# Design review of a minibinder against an ACT domain-containing protein

The target was an ACT domain-containing protein from Bacteria candidate phyla.

Target sequence: MSSTKEFRISLPNQPGQLVRVCEALSQRNVNIRTIAGIAGTNRLAMVTDQEDPTKEVLQKLGLSFEEVELLTVRLVDKPGTLAGFARKLADANINIESIYRLGVTADGVEVAFTVSDIDKAKPVLGL

Starting binder sequence: SRAFRRLAARKLKGIKNMPTQTALAVVLDLLSYLPGVDDFVGVEGERLTITATKGDLSRSQTFDKDADAILEFLAEFS

Structure prediction before any mutation:
């Protein structure tokens, strides 16, 4: 059900471009789970709940975008747990490109992240 | 808060010379001390992008590994 992709989208530097994307996704009943800017670019990272409709919307709007595989883990929701996870990956020479929390429950926190070398990361993480 | 600022200053000390993935871990650690904050941290090259939301306050900024700039950004959410 949930998308397995982080969409990295280039928006023209014009008013209302993000609104256009959000409205088009809404018309397709697509929910945005997270959205944020990417350092030093006019690009943003977006995760939705429906991978294929998101791609179709972005294509119809004529926007340039990349699809990056999104990895998720569930961690204990305590101070330092996320930092410890990031350090574990760094110690294994896995570079995190983006990392964020998708949800918090009594049983933990769902953390989503992308890495520069997915083929290296999956065996290290047992994925 | 003043306590958070002292903590952040200590943990961010020397961040300019840290490997960037180590700096990421430091920023994530500091974010864990900020209750009620939804966050996103991105990394590209030597820069970190931090997006944080707490209630009606929402900020997004891209940083070199600069202790003072990162501290002031995070302190707004403390």
């Amino acid at each position: 059900m949930s998308s397995t992709k982080e969409f990295r989208i280039s928006l023209p530097n014009q008013p209302g471009q993000l609104v256009r994307v959000c409205e088009a996704l809404s018309q397709r009943n697509v929910n945005i789970r997270t959205i944020a800017g990417i350092a030093g670019t006019n690009r943003l990272a977006m995760v939705t709940d429906q991978e294929d409709p998101t791609k179709e919307v972005l294509q119809k709007l004529g926007l340039s975008f990349e699809e990056v595989e999104l990895l998720t883990v569930r961690l204990v929701d305590k101070p330092g747990t996320l930092a410890g996870f990031a350090r574990k990956l760094a110690d294994a020479n896995i570079n995190i490109e983006s990392i964020y929390r998708l949800g918090v429950t009594a049983d933990g926190v769902e953390v989503a992240f992308t890495v520069s070398d997915i083929d290296k990361a999956k065996p290290v993480l047992g994925l | 808060s003043r306590a958070f600022r002292r903590l952040a200053a200590r943990k961010l000390k020397g961040i300019k010379n840290m490997p960037t993935q180590t700096a990421l871990a430091v920023v994530l650690d500091l974010l864990s001390y900020l209750p009620g904050v939804d966050d996103f941290v991105g990394v590209e090259g030597e820069r970190l992008t931090i997006t944080a939301t707490k209630g009606d306050l929402s900020r997004s900024q891209t940083f070199d590994k600069d202790a003072d700039a990162i501290l002031e950004f995070l302190a707004e959410f403390s």

All structures and binding outcomes described here came from computation, not from measurement.

## The second strand

The first candidate, bearing T49I, was predicted to stick to the target less well than the starting design, which remained the incumbent. Binder Thr49, on the second strand, had only grazed target Gly37, Ile38 and Ala39. With isoleucine there, the binder could not be placed reliably, and those faint contacts did not explain why.

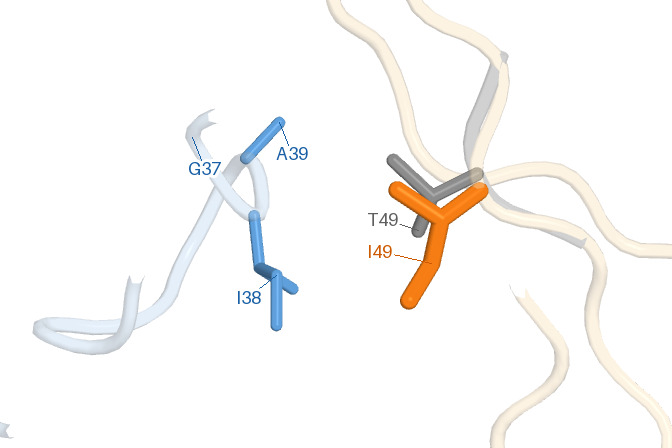
T49I beside target Gly37, Ile38 and Ala39, with the old side chain in gray, the new one in orange and target residues in blue. These views use one predicted model apiece and draw its polar contacts as dashes; a bond that most other predictions lack is treated as absent in the text.

## The second helix and the adjoining loop

The computed consequence of S32E with V37A was stronger binding. On the binder's second helix, Ser32 had merely brushed target Pro79 and Gly80, whereas Glu32 packed against Leu82 and hydrogen-bonded to its backbone. Leu82 lies near the start of a target helix, where exposed backbone NH groups generally suit a carboxylate.

In the binder's loop, Ala37 lost the backbone hydrogen bond from Val37 to target Arg101, but the backbones of binder Leu31, Gly36 and Asp39 gained bonds to that arginine. Binder Thr51 lost its packing against target Ala36. Both substitutions were carried forward in the new incumbent.

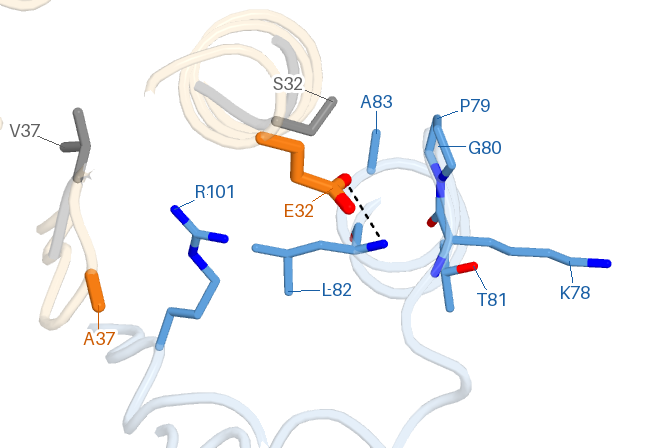
S32E and V37A, with target Lys78 through Ala83 and Arg101.

The L34Y variant was expected to bind less tightly than the incumbent. Binder Leu34, in the loop, had made only glancing contact with target Arg101. Tyr34 hydrogen-bonded to it through the backbone, but binder Asp39 stopped packing against the same arginine, so the new bond may have come at the cost of a better arrangement.

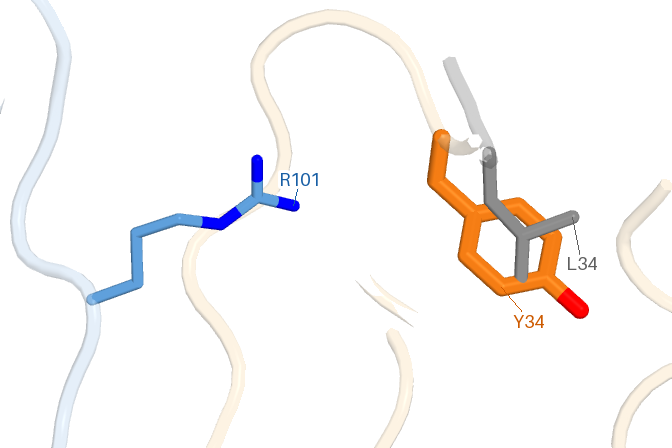
L34Y beside target Arg101.

Within the binder, L28A and D38N together greatly decreased predicted affinity. Helix residue Leu28 had rested against target Leu82 and Ile99, and loop residue Asp38 had shared a backbone hydrogen bond with target Arg101. No dependable complex emerged. Losing the leucine's hydrophobic bulk was a plausible cause, although neither substitution was tried alone.

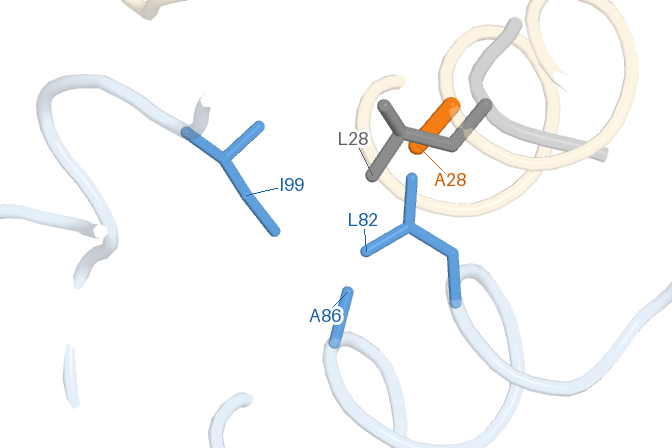
L28A, with target Leu82, Ala86 and Ile99.

The candidate bearing E32I and D39E was modelled as holding the target less well than the incumbent. Binder Ile32 packed against target Asp77, Lys78 and Pro79, but its side chain could not hydrogen-bond to the Leu82 backbone. On the binder's first strand, Glu39 kept the aspartate's contacts with target Arg101, including the salt bridge.

Binder Leu31 and Gly36 lost their bonds to Arg101, while Ala25 gained packing against target Ala83 and Asp29 bonded to the target Gly80 backbone. The contacts pointed toward position 32, without clearing D39E.

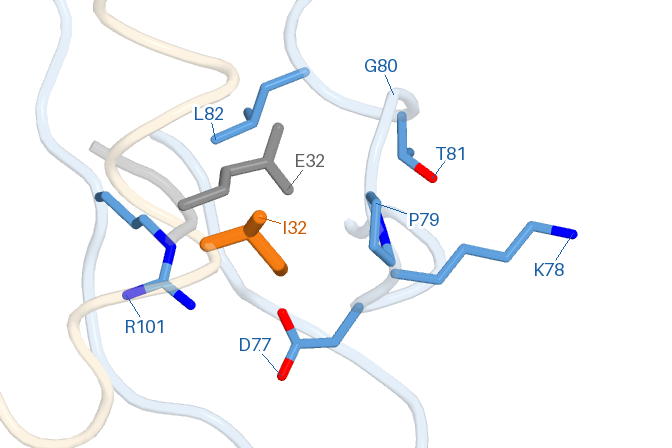
E32I, with target Asp77 through Leu82 and Arg101.

The predicted consequence of E32M was weakened binding. Binder Met32 still lay against target Leu82 and also reached Asp77, but the backbone hydrogen bond was gone. New contacts from binder Ala25, Asp29 and Tyr33 to target Ala83, Gly80 and Pro79, respectively, did not compensate. This suggested that the site needed glutamate's polar tip as well as its length.

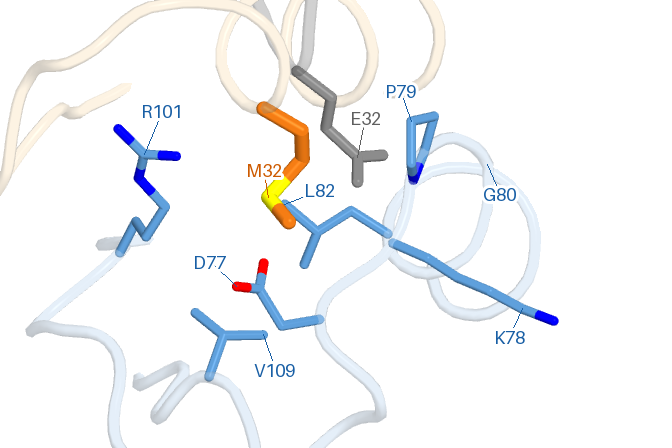
E32M, with target residues including Asp77, Pro79 and Leu82.

## The first and second strands

The variant with V43Y and R47F was expected to bind far less tightly than the incumbent. Binder Val43, on the first strand, had paired its backbone with target Glu97, while Arg47, on the second, had no lasting target contact. The variant's position on the target was uncertain. A bulky ring may have disturbed the strand pairing, but either substitution could have been responsible.

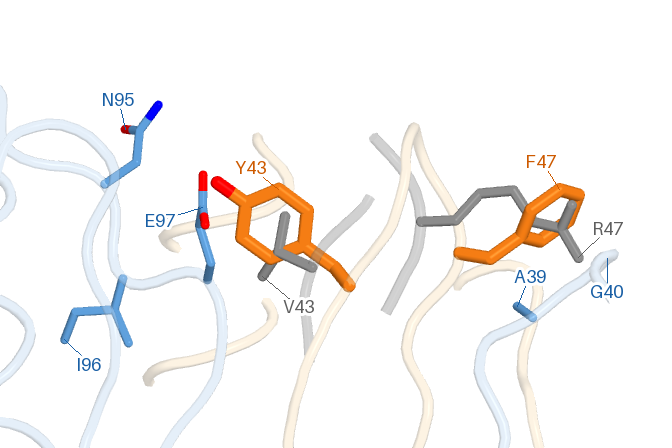
V43Y and R47F, with target Ala39, Gly40, Asn95, Ile96 and Glu97.

Within the binder, R47S left predicted affinity about the same. Neither arginine nor serine engaged the target steadily from this position, which fitted the neutral outcome and suggested that the positive charge was dispensable. The substitution was not carried forward.

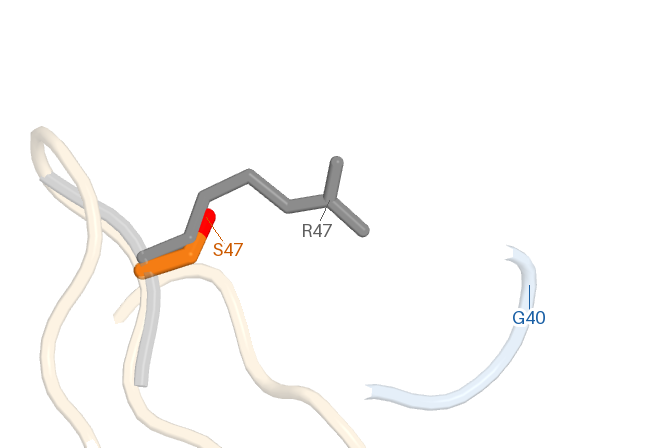
R47S near target Gly40.

The binder bearing V41I was predicted to stick less well than the incumbent. On the first strand, Ile41 kept the backbone hydrogen bond that Val41 had made with target Ile99. The contacts gave no explanation for the cost of one extra carbon.

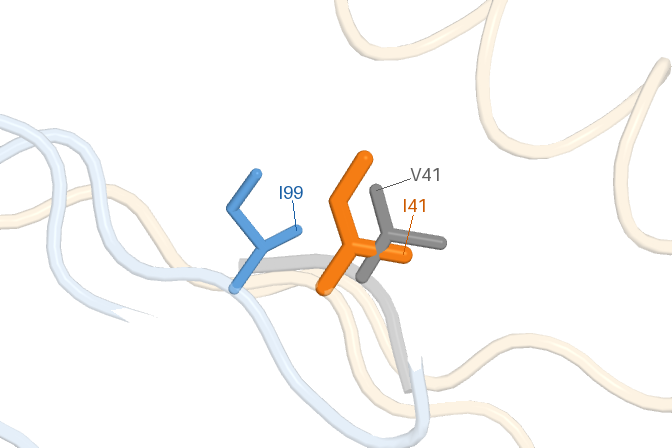
V41I beside target Ile99.

The modelled consequence of V41M was weaker binding. Binder Met41 retained the backbone bond and added packing against target Ile99, but target Arg101 lost its hydrogen bond with binder Leu31 and its packing with Asp39. Since both larger side chains fared worse, this position may have had little room beyond a valine.

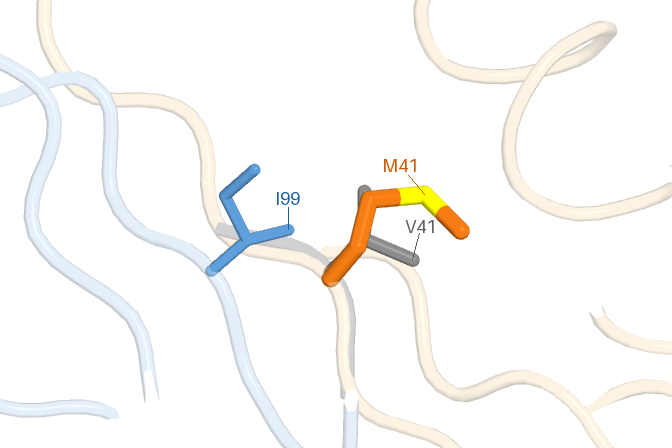
V41M beside target Ile99.

## The helix face, the loop and the strand edge

The variant carrying L28D and E44Q was expected to bind far less tightly than the incumbent. Binder Leu28 had covered target Leu82 and Ile99, whereas Glu44, on the first strand, had only skimmed target Ile38. No reliable binding mode was found. Burying a charge against hydrophobic residues is generally costly, and both candidates lacking Leu28 fell sharply, though each carried a second substitution.

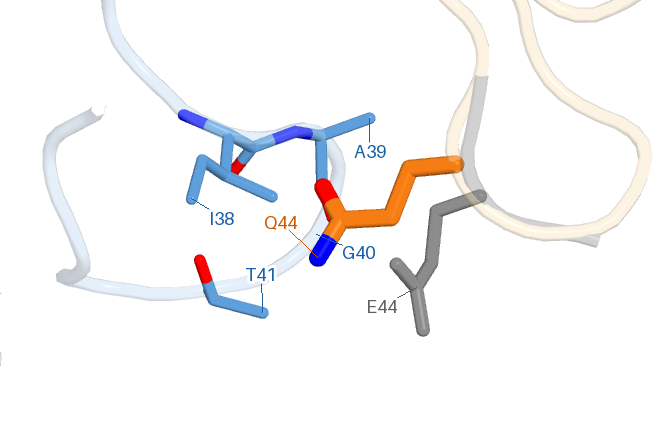
E44Q, with the variant laid onto the earlier design's pose near target Ile38 through Thr41.

Within the binder, E32S decreased computed affinity. The restored serine lost the bond to the target Leu82 backbone and made only light contact with Pro79, Gly80, Leu82 and Arg101. Binder Leu28 also stopped packing against Leu82, although Ala25 gained contact with target Ala83. Because Ala37 was still present, this reversal isolated a contribution from Glu32, probably because serine was too short to reach the target backbone.

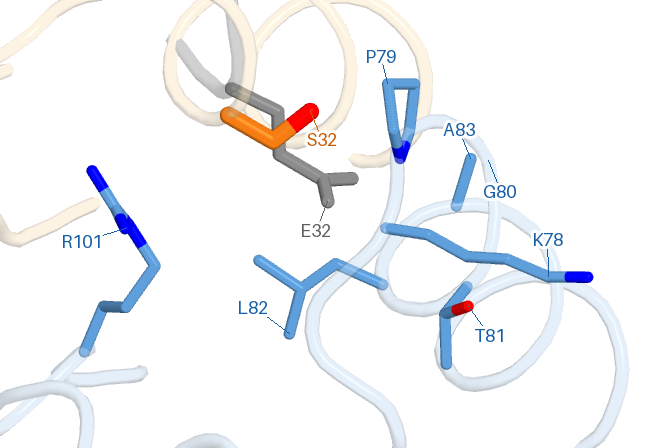
E32S, with target Lys78 through Ala83 and Arg101.

The candidate bearing G36W and E44V was predicted to hold the target less well than the incumbent. The backbone of binder Gly36 had bonded to target Arg101, and Glu44 had scarcely met target Ile38. The new complex was too uncertain to interpret. Glycine permits loop shapes that tryptophan disfavors, but the two substitutions' effects could not be separated.

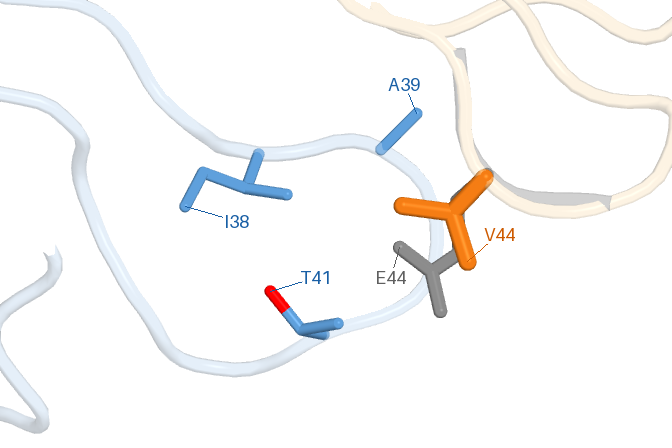
E44V near target Ile38, Ala39 and Thr41.

The computed consequence of D38Y was weakened binding. In the binder's loop, Tyr38 packed against target Leu82 and Arg101, replacing the backbone bond from Asp38 to Arg101. Binder Leu31, Gly36 and Asp39 lost their backbone bonds to that arginine too. The ring appeared to disrupt a polar network worth more than the packing it added.

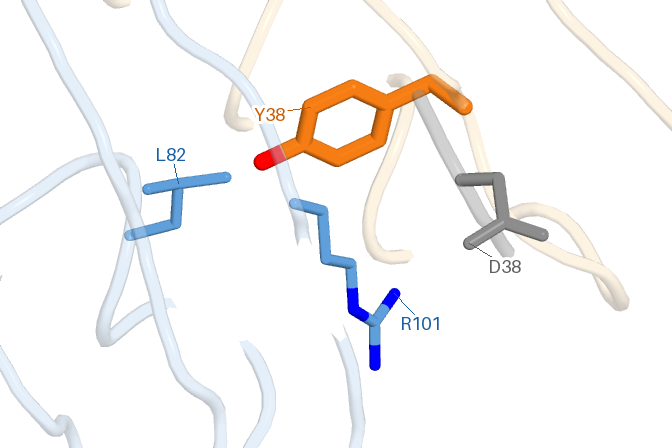
D38Y, with the old binder laid onto the new pose beside target Leu82 and Arg101.

The A25E variant was expected to bind more tightly than the incumbent. On the binder's second helix, Ala25 had hardly reached target Ala83, Ala86 and Arg87. Glu25 packed against Ala86 and Arg87 and formed a salt bridge with the latter, so its length and charge both seemed to suit this target helix. Binder Asp38 also gained a bond to the target Gly103 backbone. This candidate became the incumbent.

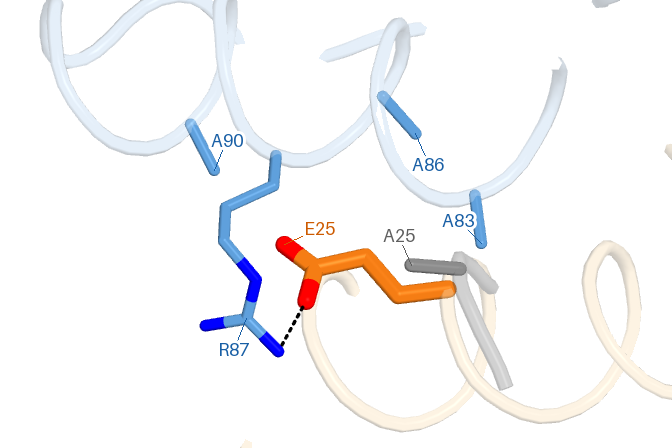
A25E, with target Ala83, Ala86, Arg87 and Ala90.

## Across the binder's sheet

Within the binder, S58R increased predicted affinity. Ser58, on the third strand, had made no persistent target contact, whereas Arg58 hydrogen-bonded to target Thr34 and the backbone of Ile35. Arginine's long side chain, tipped with hydrogen-bond donors, presumably spanned a gap that serine could not. Binder Glu32 gained packing against target Pro79, and Asp38 lost its bond to target Gly103. The substitution joined the incumbent.

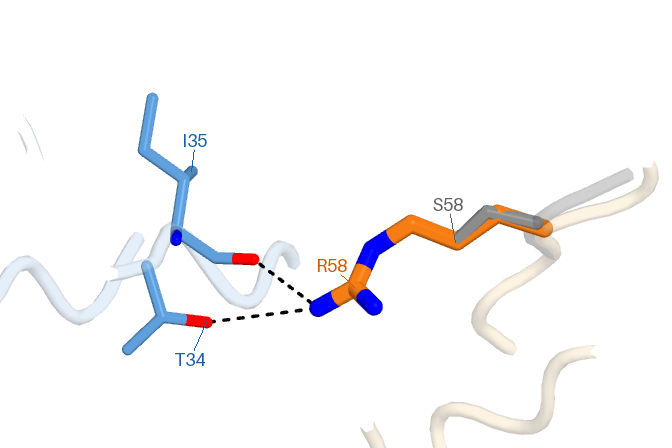
S58R beside target Thr34 and Ile35.

The binder bearing E46D was predicted to stick about as well as the incumbent. In the loop between the binder's first two strands, neither acid held a steady contact with the target, so shortening the side chain probably had little to disturb. The incumbent kept Glu46.

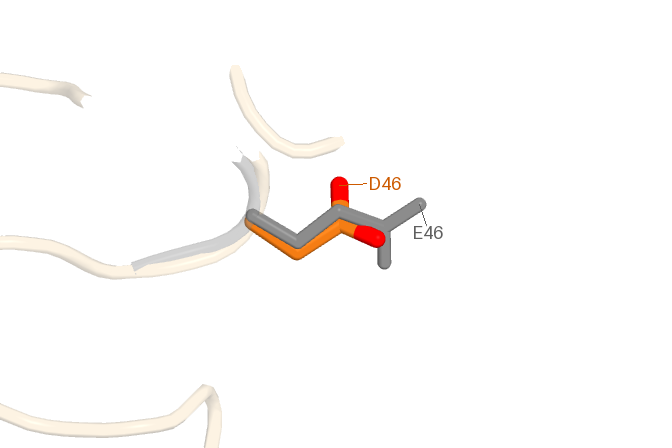
E46D, with no target residue close enough to be drawn.

The modelled consequence of D39G was greatly weakened binding. Binder Gly39 kept the backbone bond with target Arg101 but lost the aspartate's packing and salt bridge. Binder Leu31 and Gly36 also lost their bonds to Arg101, although Ala37 gained one, and Arg58 lost its bond to target Thr34. The acidic side chain may have held Arg101 in place for its other partners, and glycine may also have loosened the strand.

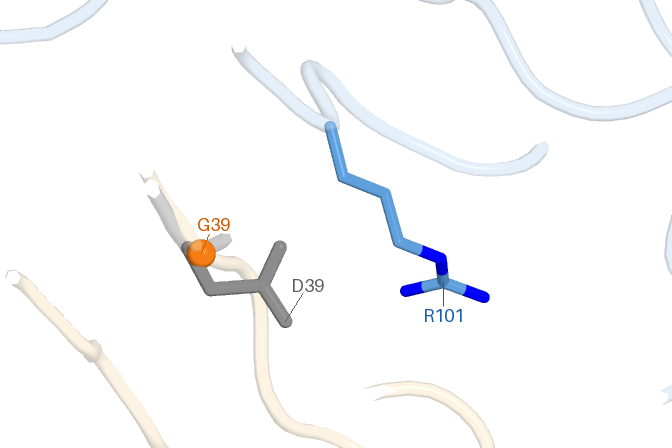
D39G beside target Arg101.

The variant with F40K and E44Y was expected to bind far less tightly than the incumbent. On the binder's first strand, Phe40 had lain against target Ala36, Ser98 and Tyr100, of which Lys40 retained only Tyr100. Binder Glu44, which in this incumbent formed a salt bridge with target Arg43, gave way to a tyrosine resting on target Ile38.

Binder Arg58 lost its bond to target Ile35, while Asp38 gained a backbone bond with target Arg101. The lost aromatic packing and the lost charge pair could each have contributed.

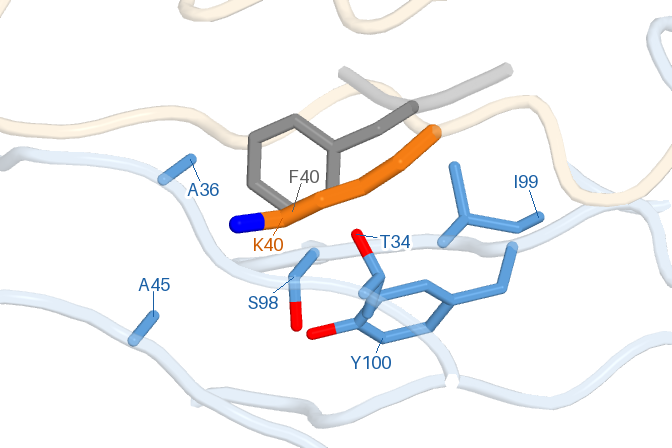
F40K, with target residues including Ala36, Ser98 and Tyr100.

## The whole interface

The best design was the incumbent established by S58R. It carried A25E, S32E, V37A and S58R, had a confidently modelled interface, and was predicted to bind far better than the starting design.

Final binder sequence: SRAFRRLAARKLKGIKNMPTQTALEVVLDLLEYLPGADDFVGVEGERLTITATKGDLRRSQTFDKDADAILEFLAEFS

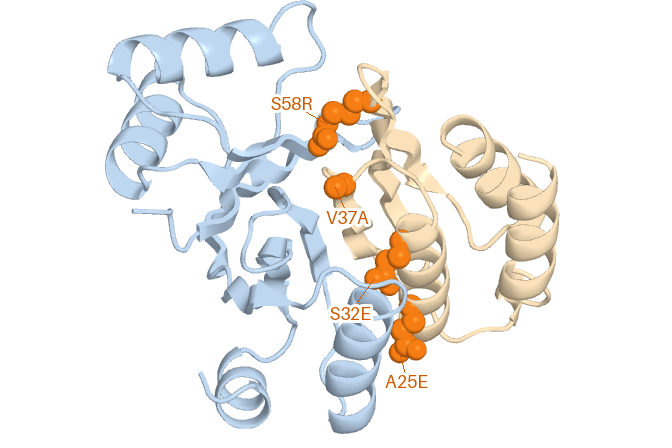
The final complex, with the target in pale blue, the binder in pale orange and side chains that differ from the start as orange spheres.

The predictions favored a binder that paired a strand with the target's strand and laid a helix against the neighboring target helix. The backbones of binder Asp39, Val41 and Val43 bonded to target Arg101, Ile99 and Glu97, respectively. Along that binder strand, the preferred side chains were an acid at 39 for target Arg101 and a compact valine at 41. Paired substitutions gave less direct support for an aromatic ring at 40, valine at 43 and an acid at 44 facing target Arg43.

On the binder's helix, the predictions favored glutamate at 32, which in the final model bonded to the target backbone from Gly80 through Ala83. Serine and methionine fared worse there, as did isoleucine alongside D39E. Also favored were glutamate at 25 for target Arg87 and, less directly, a hydrophobic leucine at 28 for target Leu82 and Ile99. Binder Gln21 and Leu24 contacted target Ile96 but were never varied. On the third strand, arginine at 58 extended the interface to target Thr34 and Ile35. The separate value of binder Ala37 remained unknown.

The predictions disfavored isoleucine at binder position 49 and aromatic substitutions in the loop around target Arg101, at binder positions 34 and 38 and possibly 36. Added packing repeatedly failed to make up for lost hydrogen bonds, whereas each improvement included a long, charged side chain that reached a complementary polar group on the target.